Q: The target is a phosphopantetheine-binding protein from Actinomycetes: MDDAVLEKVIRRHLKNLPEDQELAPEASLKELGLDSMKAVELLFDLEDELGIALPDNAMTRETFATPASLKQVLLDAAAVS
The starting nanobody, numbered sequentially, is: QVQLQESGGGLVQTGGSLRLSCKASGRDLSDTIIAWSRQAPGKQREFVASIKWSDGSTYYSGSVKGRFTVSRDNAKETVYLQMNDLKPEDSAVYYCAAFIFDENDPTGKIPRYWGRGTQVTVSS

Structure prediction before any mutation:
């Protein structure tokens, strides 16, 4: 999984992150503007661009909490697909 | 738990219109996002459109934007997908799904429920 592609997709759905500011792996995505509608949009974009389907047990607020948590769930999903 | 039932599919000519319905039952929908997806034979499932039940805000895939409109009827607990200017590439089984975002759920789960699907066939 390409970290640059993942970051690009995540940034698309954040309201409160300036283009020139780093997206820290432990930054709160909710505080950066990822609301529930944007989380669904983010999920669909990730599945479309990465070809990875998230299983139902990965559908949690924790999964979408930070870039690092989302990355780990995506890596785990890709390992079984 | 939510049960979803799609209806309104059928055969339509290129350039025609159809309206799909997704009836949601089994709970209060106030924390729910309803999304439409579609899958053609031999292809991966693809996102079409979504609507947030609480405020009616919508999001559309690029392939349907300007041609499809998603809406809701609170009293009937139903989401509609109005499909205009239909093309053969829109032929697919259309599914609705519900995403439940309960901020008070201590488990943090975001349950996702799927309907059975309704077939749309666009002839040239």
């Amino acid at each position: 999984m390409d970290d640059a592609v993942l970051e690009k997709v995540i940034r698309r759905h954040l309201k409160n992150l300036p283009e020139d500011q780093e997206l820290a792996p432990e930054a709160s995505l909710k505080e950066l503007g990822l609301d529930s509608m944007k989380a669904v949009e983010l999920l669909f974009d990730l599945e479309d661009e990465l070809g990875i389907a998230l299983p139902d047990n990965a559908m949690t607020r924790e999964t979408f909490a930070t870039p690092a948590s989302l990355k780990q769930v995506l890596l785990d999903a890709a390992a079984v697909s | 738990q939510v049960q979803l039932q799609e209806s309104g599919g059928g055969l339509v000519q290129t350039g025609g219109s159809l309206r799909l319905s997704c009836k949601a039952s089994g709970r209060d929908l106030s924390d729910t996002i309803i999304a439409w997806s579609r899958q053609a034979p031999g292809k991966q499932r693809e996102f079409v459109a979504s609507i947030k039940w609480s405020d009616g805000s919508t999001y559309y895939s690029g392939s349907v934007k300007g041609r499809f409109t998603v809406s809701r009827d609170n009293a009937k607990e139903t989401v509609y997908l109005q499909m205009n200017d239909l093309k053969p590439e829109d032929s697919a089984v259309y599914y609705c799904a519900a995403f439940i975002f309960d901020e008070n759920d201590p488990t943090g789960k975001i349950p996702r429920y799927w309907g059975r699907g309704t077939q749309v066939t666009v002839s040239s």

A: All structures and binding changes here are predictions, not measurements.

Q: Is G108Q/R112K likely to make the binder stickier toward the target?

A: No, likely less sticky. In the binder's CDR3, Gln108 loses glycine's backbone hydrogen bond with target Arg61. Lys112 keeps arginine's salt bridge to target Asp56 but not its hydrogen bond to the Leu54 backbone. Either loss could matter.

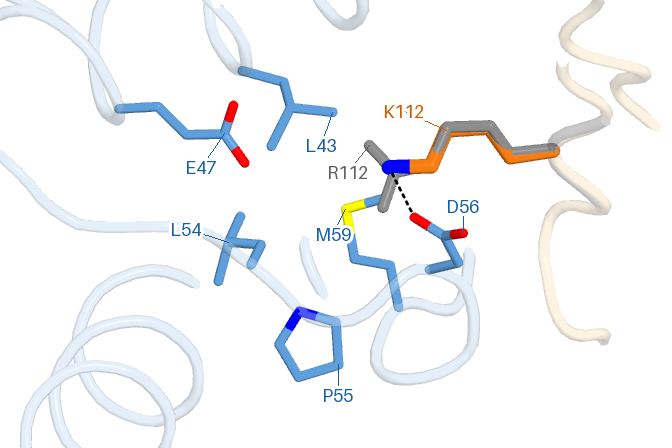
R112K, old side chain gray and new orange, with target Glu47, Leu54 and Asp56 in blue. Each close-up shows one of several predicted models, with close polar atoms joined by dashes; a bond that most other predictions lack is treated as absent in the text.

Q: Good or bad for binding: I33Y/D105L?

A: Good, by prediction, so this becomes the current lead. In CDR1, Ile33 touches target Met37 and Val40; the larger tyrosine also reaches Phe44 and hydrogen-bonds to Glu41. In CDR3, Leu105 gives up aspartate's hydrogen bond with target Arg61 and finds no lasting partner. Tyrosine looks the likelier contributor, though neither swap is tested alone.

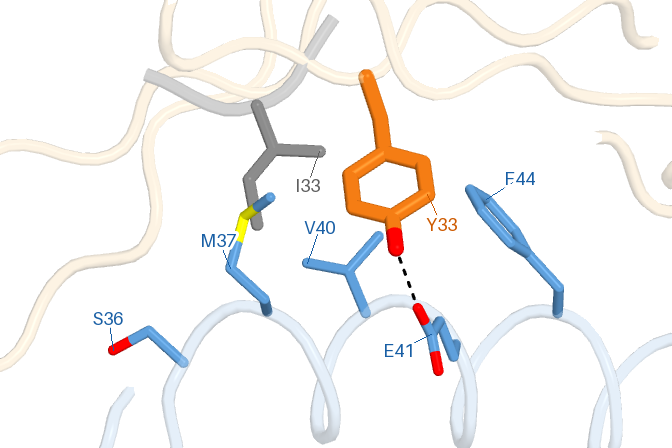
I33Y with target Met37, Val40, Glu41 and Phe44.

Q: What is the impact of A35L/G108H on binding strength?

A: Predicted strength falls sharply, and no reliable complex emerges. The lead's Ala35, in CDR1, sits against target Phe44, while Gly108 pairs backbones with target Arg61. Either spot may lack room for a larger residue.

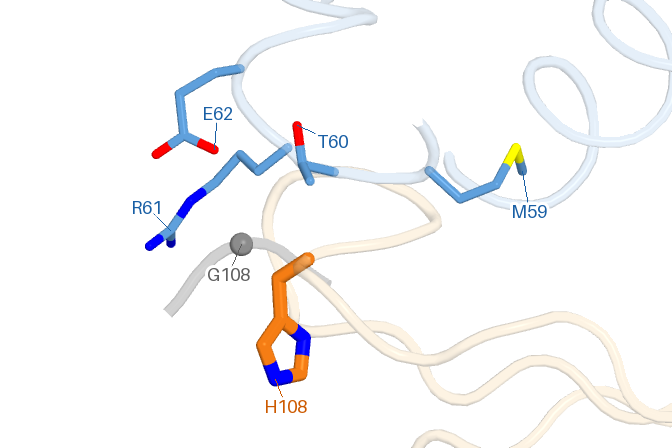
G108H with target Thr60, Arg61 and Glu62.

Q: With Y59R, would the complex be more or less stable?

A: More stable, as modelled, and the swap is carried forward. In the current lead, CDR2's Tyr59 rests against target Phe44 and hydrogen-bonds to Asp45. Arginine keeps the Phe44 contact and forms a salt bridge with Asp45, so positive charge seems to suit this acidic stretch.

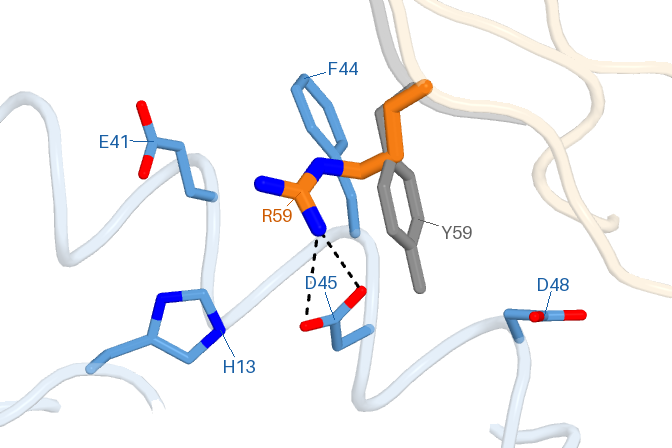
Y59R with target Glu41, Phe44 and Asp45.

Q: Is K52N likely to make the binder stickier?

A: No, likely about unchanged, so Lys52 stays. Both lysine and asparagine at this CDR2 position only graze target Met37, leaving little to gain or lose.

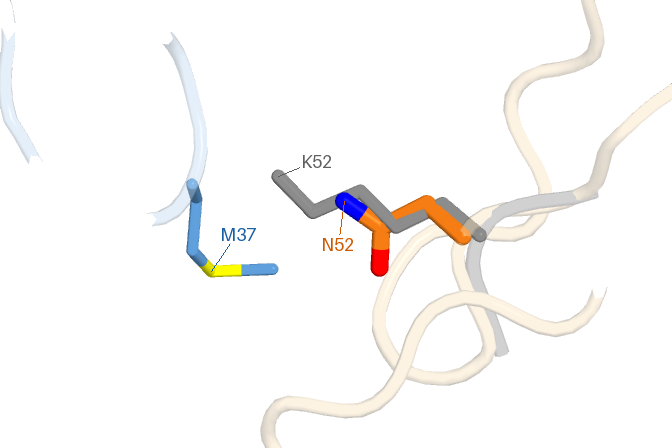
K52N with target Met37.

Q: Good or bad for binding: K52I/T107F?

A: Very bad, the prediction says. Ile52 brushes target Met37, as lysine does, and also Glu41. In CDR3, Thr107 lightly touches target Arg61, whereas phenylalanine makes no persistent contact. Such small differences do not explain the drop.

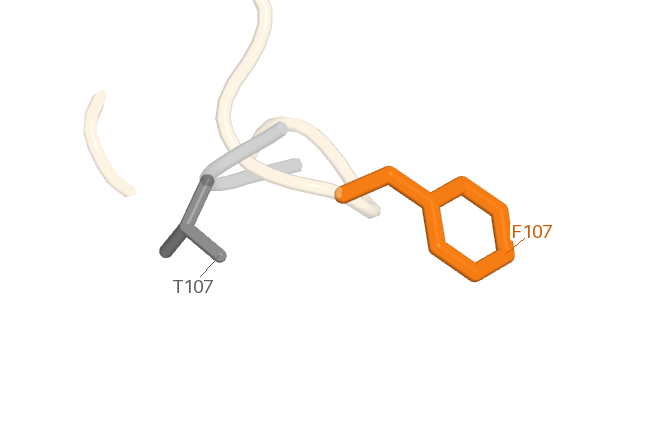
T107F, with the old binder overlaid on the new pose and no target residue near enough to draw.

Q: How does Y33D/F101V affect binding strength?

A: Computed strength drops steeply, with no dependable binding arrangement. The lead's Tyr33 and CDR3's Phe101 both cover target Met37 and Val40. Removing both rings probably strips that hydrophobic cover, and Asp33 would bring negative charge near target Glu41. The two effects cannot be separated.

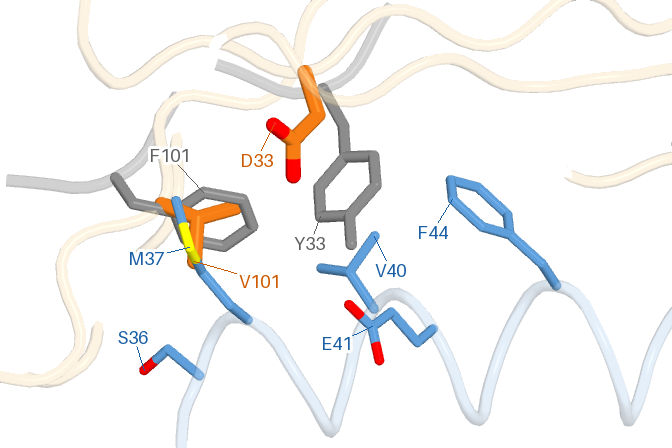
Y33D/F101V overlaid on the earlier pose, with target Met37, Val40, Glu41 and Phe44.

Q: Would R112H make the complex more or less stable?

A: Less stable, in the prediction. Histidine still touches target Asp56 and Met59, but loses arginine's salt bridge to Asp56 and hydrogen bond to the Leu54 backbone. Shorter and mostly neutral, it is probably a poor substitute for both jobs.

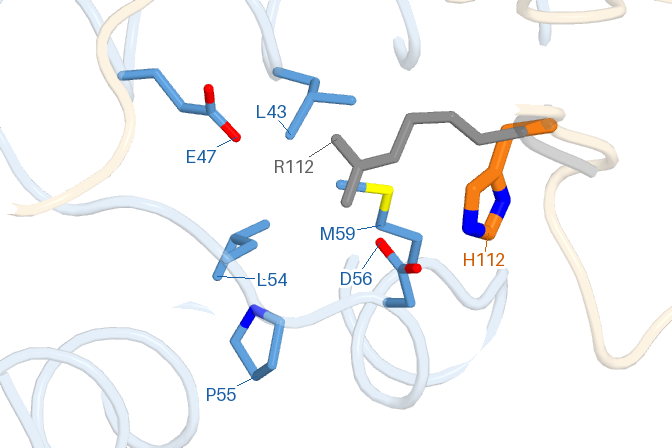
R112H with target Leu54, Asp56 and Met59.

Q: Is R59N likely to make the binder stickier?

A: No, likely far less sticky. Asparagine gives up the salt bridge to target Asp45 and the contact with Phe44, merely skimming Glu41. Since tyrosine also reaches both partners, length appears to matter here as well as charge.

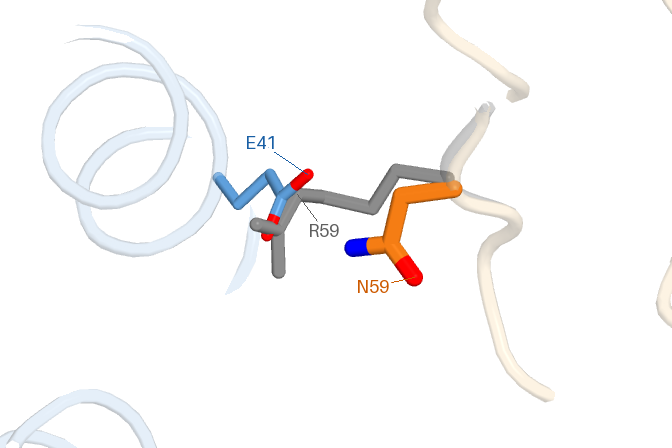
R59N with target Glu41, the old binder overlaid on the new pose.

Q: Good or bad for binding: K109F?

A: Predicted to be bad. CDR3's Lys109 has only glancing contact with target Met59 and Thr60, while phenylalanine settles against Thr60. The contacts do not explain the decline, though losing a positive charge near an acidic target might contribute.

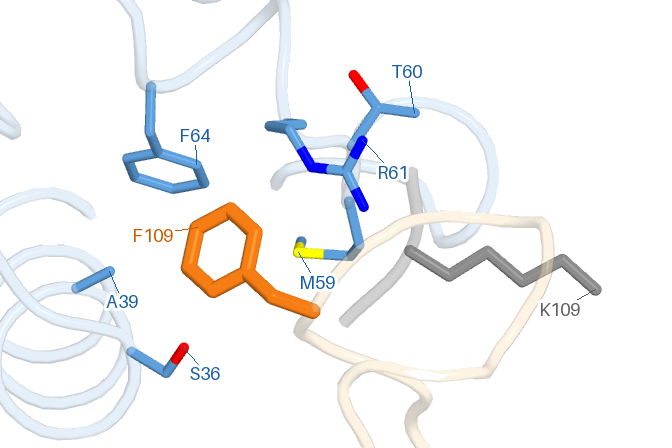
K109F with target Met59, Thr60 and Arg61.

Q: What does K52R do to binding strength?

A: Predicted strength is essentially unaffected, and the current lead stands. Arginine keeps lysine's charge and lies more fully against target Met37, but the extra contact brings no clear benefit.

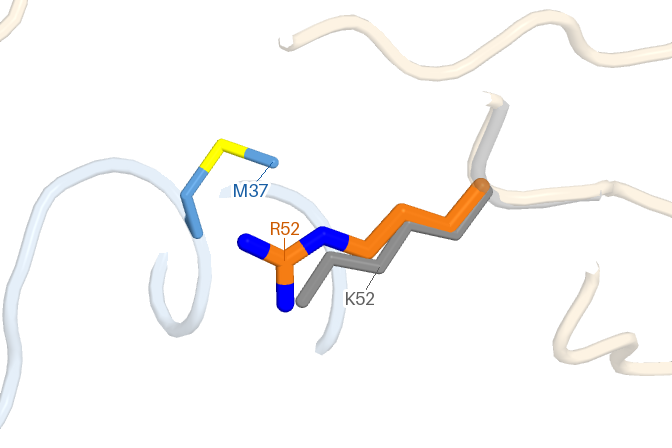
K52R with target Met37.

Q: With R112D, would the complex be more or less stable?

A: Expected to be much less stable, with no credible pose found. Arginine's salt bridge partner, target Asp56, would now face another negative charge, so repulsion probably compounds the loss of arginine's bonds.

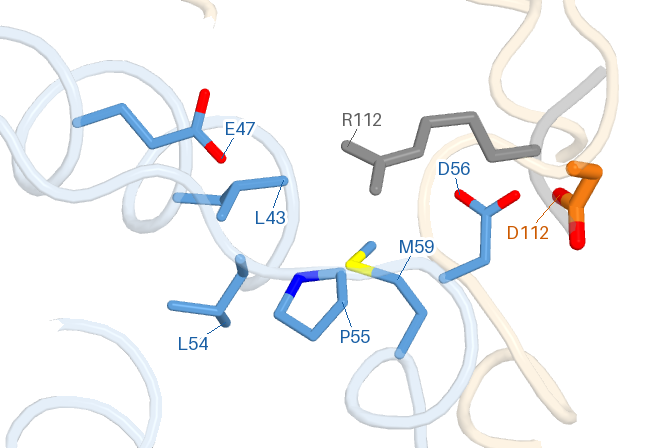
R112D overlaid on the earlier pose, with target Glu47, Leu54 and Asp56.

Q: Is S50L likely to make the binder stickier?

A: No, likely much less sticky. CDR2's small Ser50 sits against target Phe44. With leucine the binder shifts, and this position meets target Met37 and Val40 instead. Binder Tyr33 loses target Val40 and its hydrogen bond to Glu41, suggesting that the added bulk displaces a good fit.

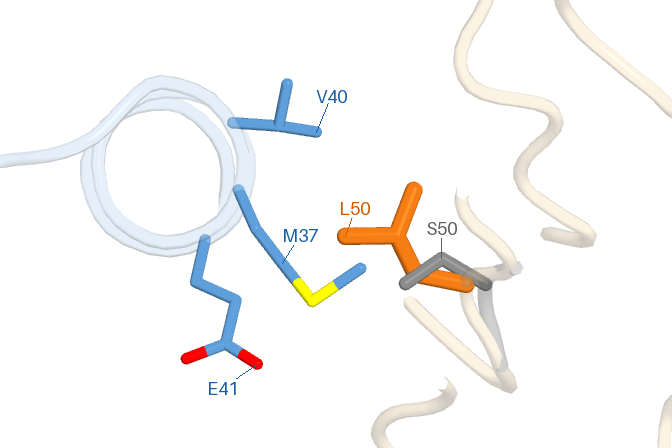
S50L with target Met37, Val40 and Glu41, the old binder overlaid on the new pose.

Q: Good or bad for binding: F99W/R112I?

A: Very bad, as computed. In CDR3, Trp99 keeps phenylalanine's contacts with target Val40, Leu43 and Phe44 but not Met59. Ile112 touches target Asp56 and Met59 without either of arginine's polar bonds. The other swaps at 112 make isoleucine a suspect, but tryptophan's share is unknown.

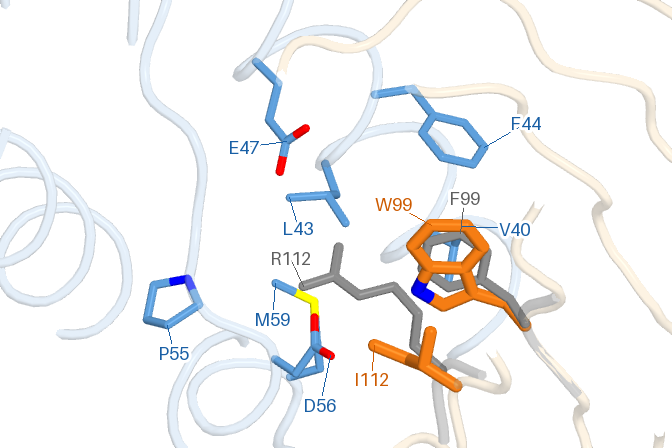
F99W/R112I with target Val40, Leu43, Phe44, Asp56 and Met59.

Q: What is the impact of I110L on binding strength?

A: Modelled strength decreases. Both residues at this CDR3 position touch target Met59 and Phe64 and form a backbone hydrogen bond with Met59, so the contacts offer no explanation. Isoleucine's branching near the backbone may better support the loop's shape.

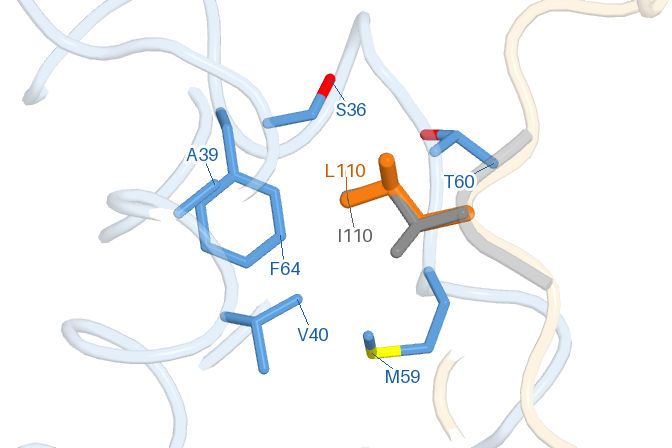
I110L with target Met59 and Phe64.

Q: Would R112P make the complex more or less stable?

A: Far less stable, by prediction. Proline keeps only the contact with target Met59, losing the bonds to Asp56 and Leu54, and binder Ile110 no longer nestles against Met59. Proline's rigid ring may also distort the loop.

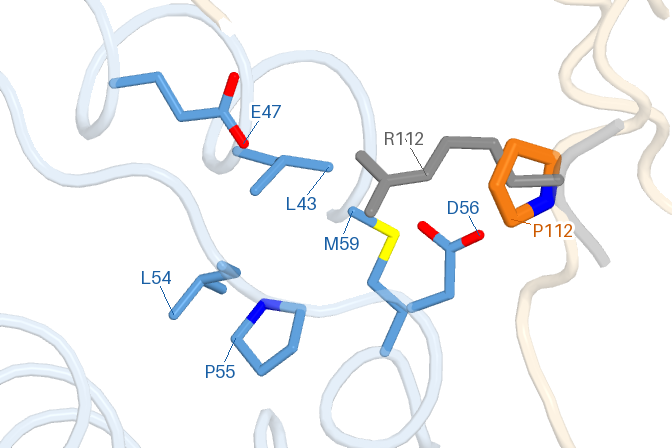
R112P with target Leu54, Asp56 and Met59.

Q: Is F99I likely to make the binder stickier?

A: Yes, likely stickier, and it becomes the current lead. Isoleucine keeps target Val40 and Phe44 but lets go of Leu43 and Met59. Meanwhile, binder Glu103 gains a hydrogen bond to the target's Ser36 backbone, and binder Ile110 gains contact with target Thr60. A smaller hydrophobic residue may let CDR3 settle better.

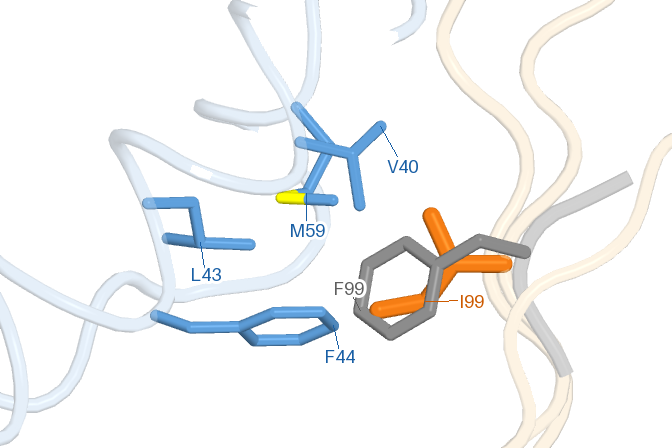
F99I with target Val40, Leu43, Phe44 and Met59.

Q: Which design is best overall?

A: The one carrying I33Y/Y59R/F99I/D105L, predicted to bind far better than the start, with a confidently modelled interface: QVQLQESGGGLVQTGGSLRLSCKASGRDLSDTYIAWSRQAPGKQREFVASIKWSDGSTRYSGSVKGRFTVSRDNAKETVYLQMNDLKPEDSAVYYCAAIIFDENLPTGKIPRYWGRGTQVTVSS

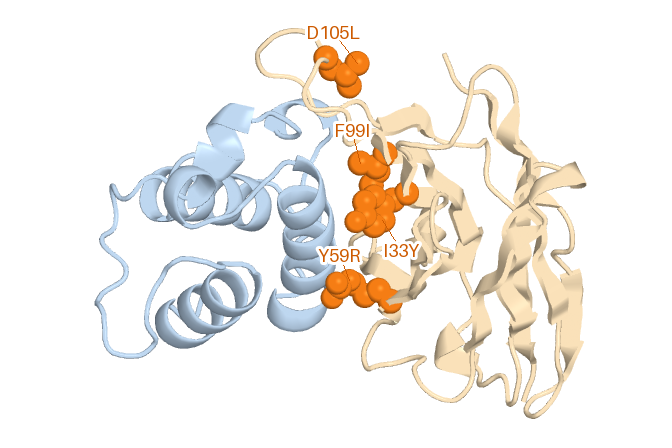
The final complex, target pale blue and binder pale orange, with the changed side chains as orange spheres.

Q: What does this target want from a binder?

A: The predictions favor hydrophobic cover over target Met37, Val40 and Phe44, with positive charges meeting the nearby acids. On the binder, Tyr33, Ile99 and Phe101 supply that cover, with tyrosine also hydrogen-bonding to target Glu41. Binder Arg59 pairs with target Glu41 and Asp45. Binder Arg112 pairs with target Glu47 and Asp56 and bonds to the Leu54 backbone, and every variant replacing it fares worse. Binder Gly108 and Ile110 hold the target's Met59 to Arg61 loop through backbone hydrogen bonds, with isoleucine preferred over leucine.

The predictions disfavor bulk at binder position 50 and possibly at 35 and 108, a short neutral residue at 59, phenylalanine at 109 and, especially, an acid or proline at 112. Position 52 accepts lysine, asparagine or arginine about equally. Fit appears to count for more than added contact.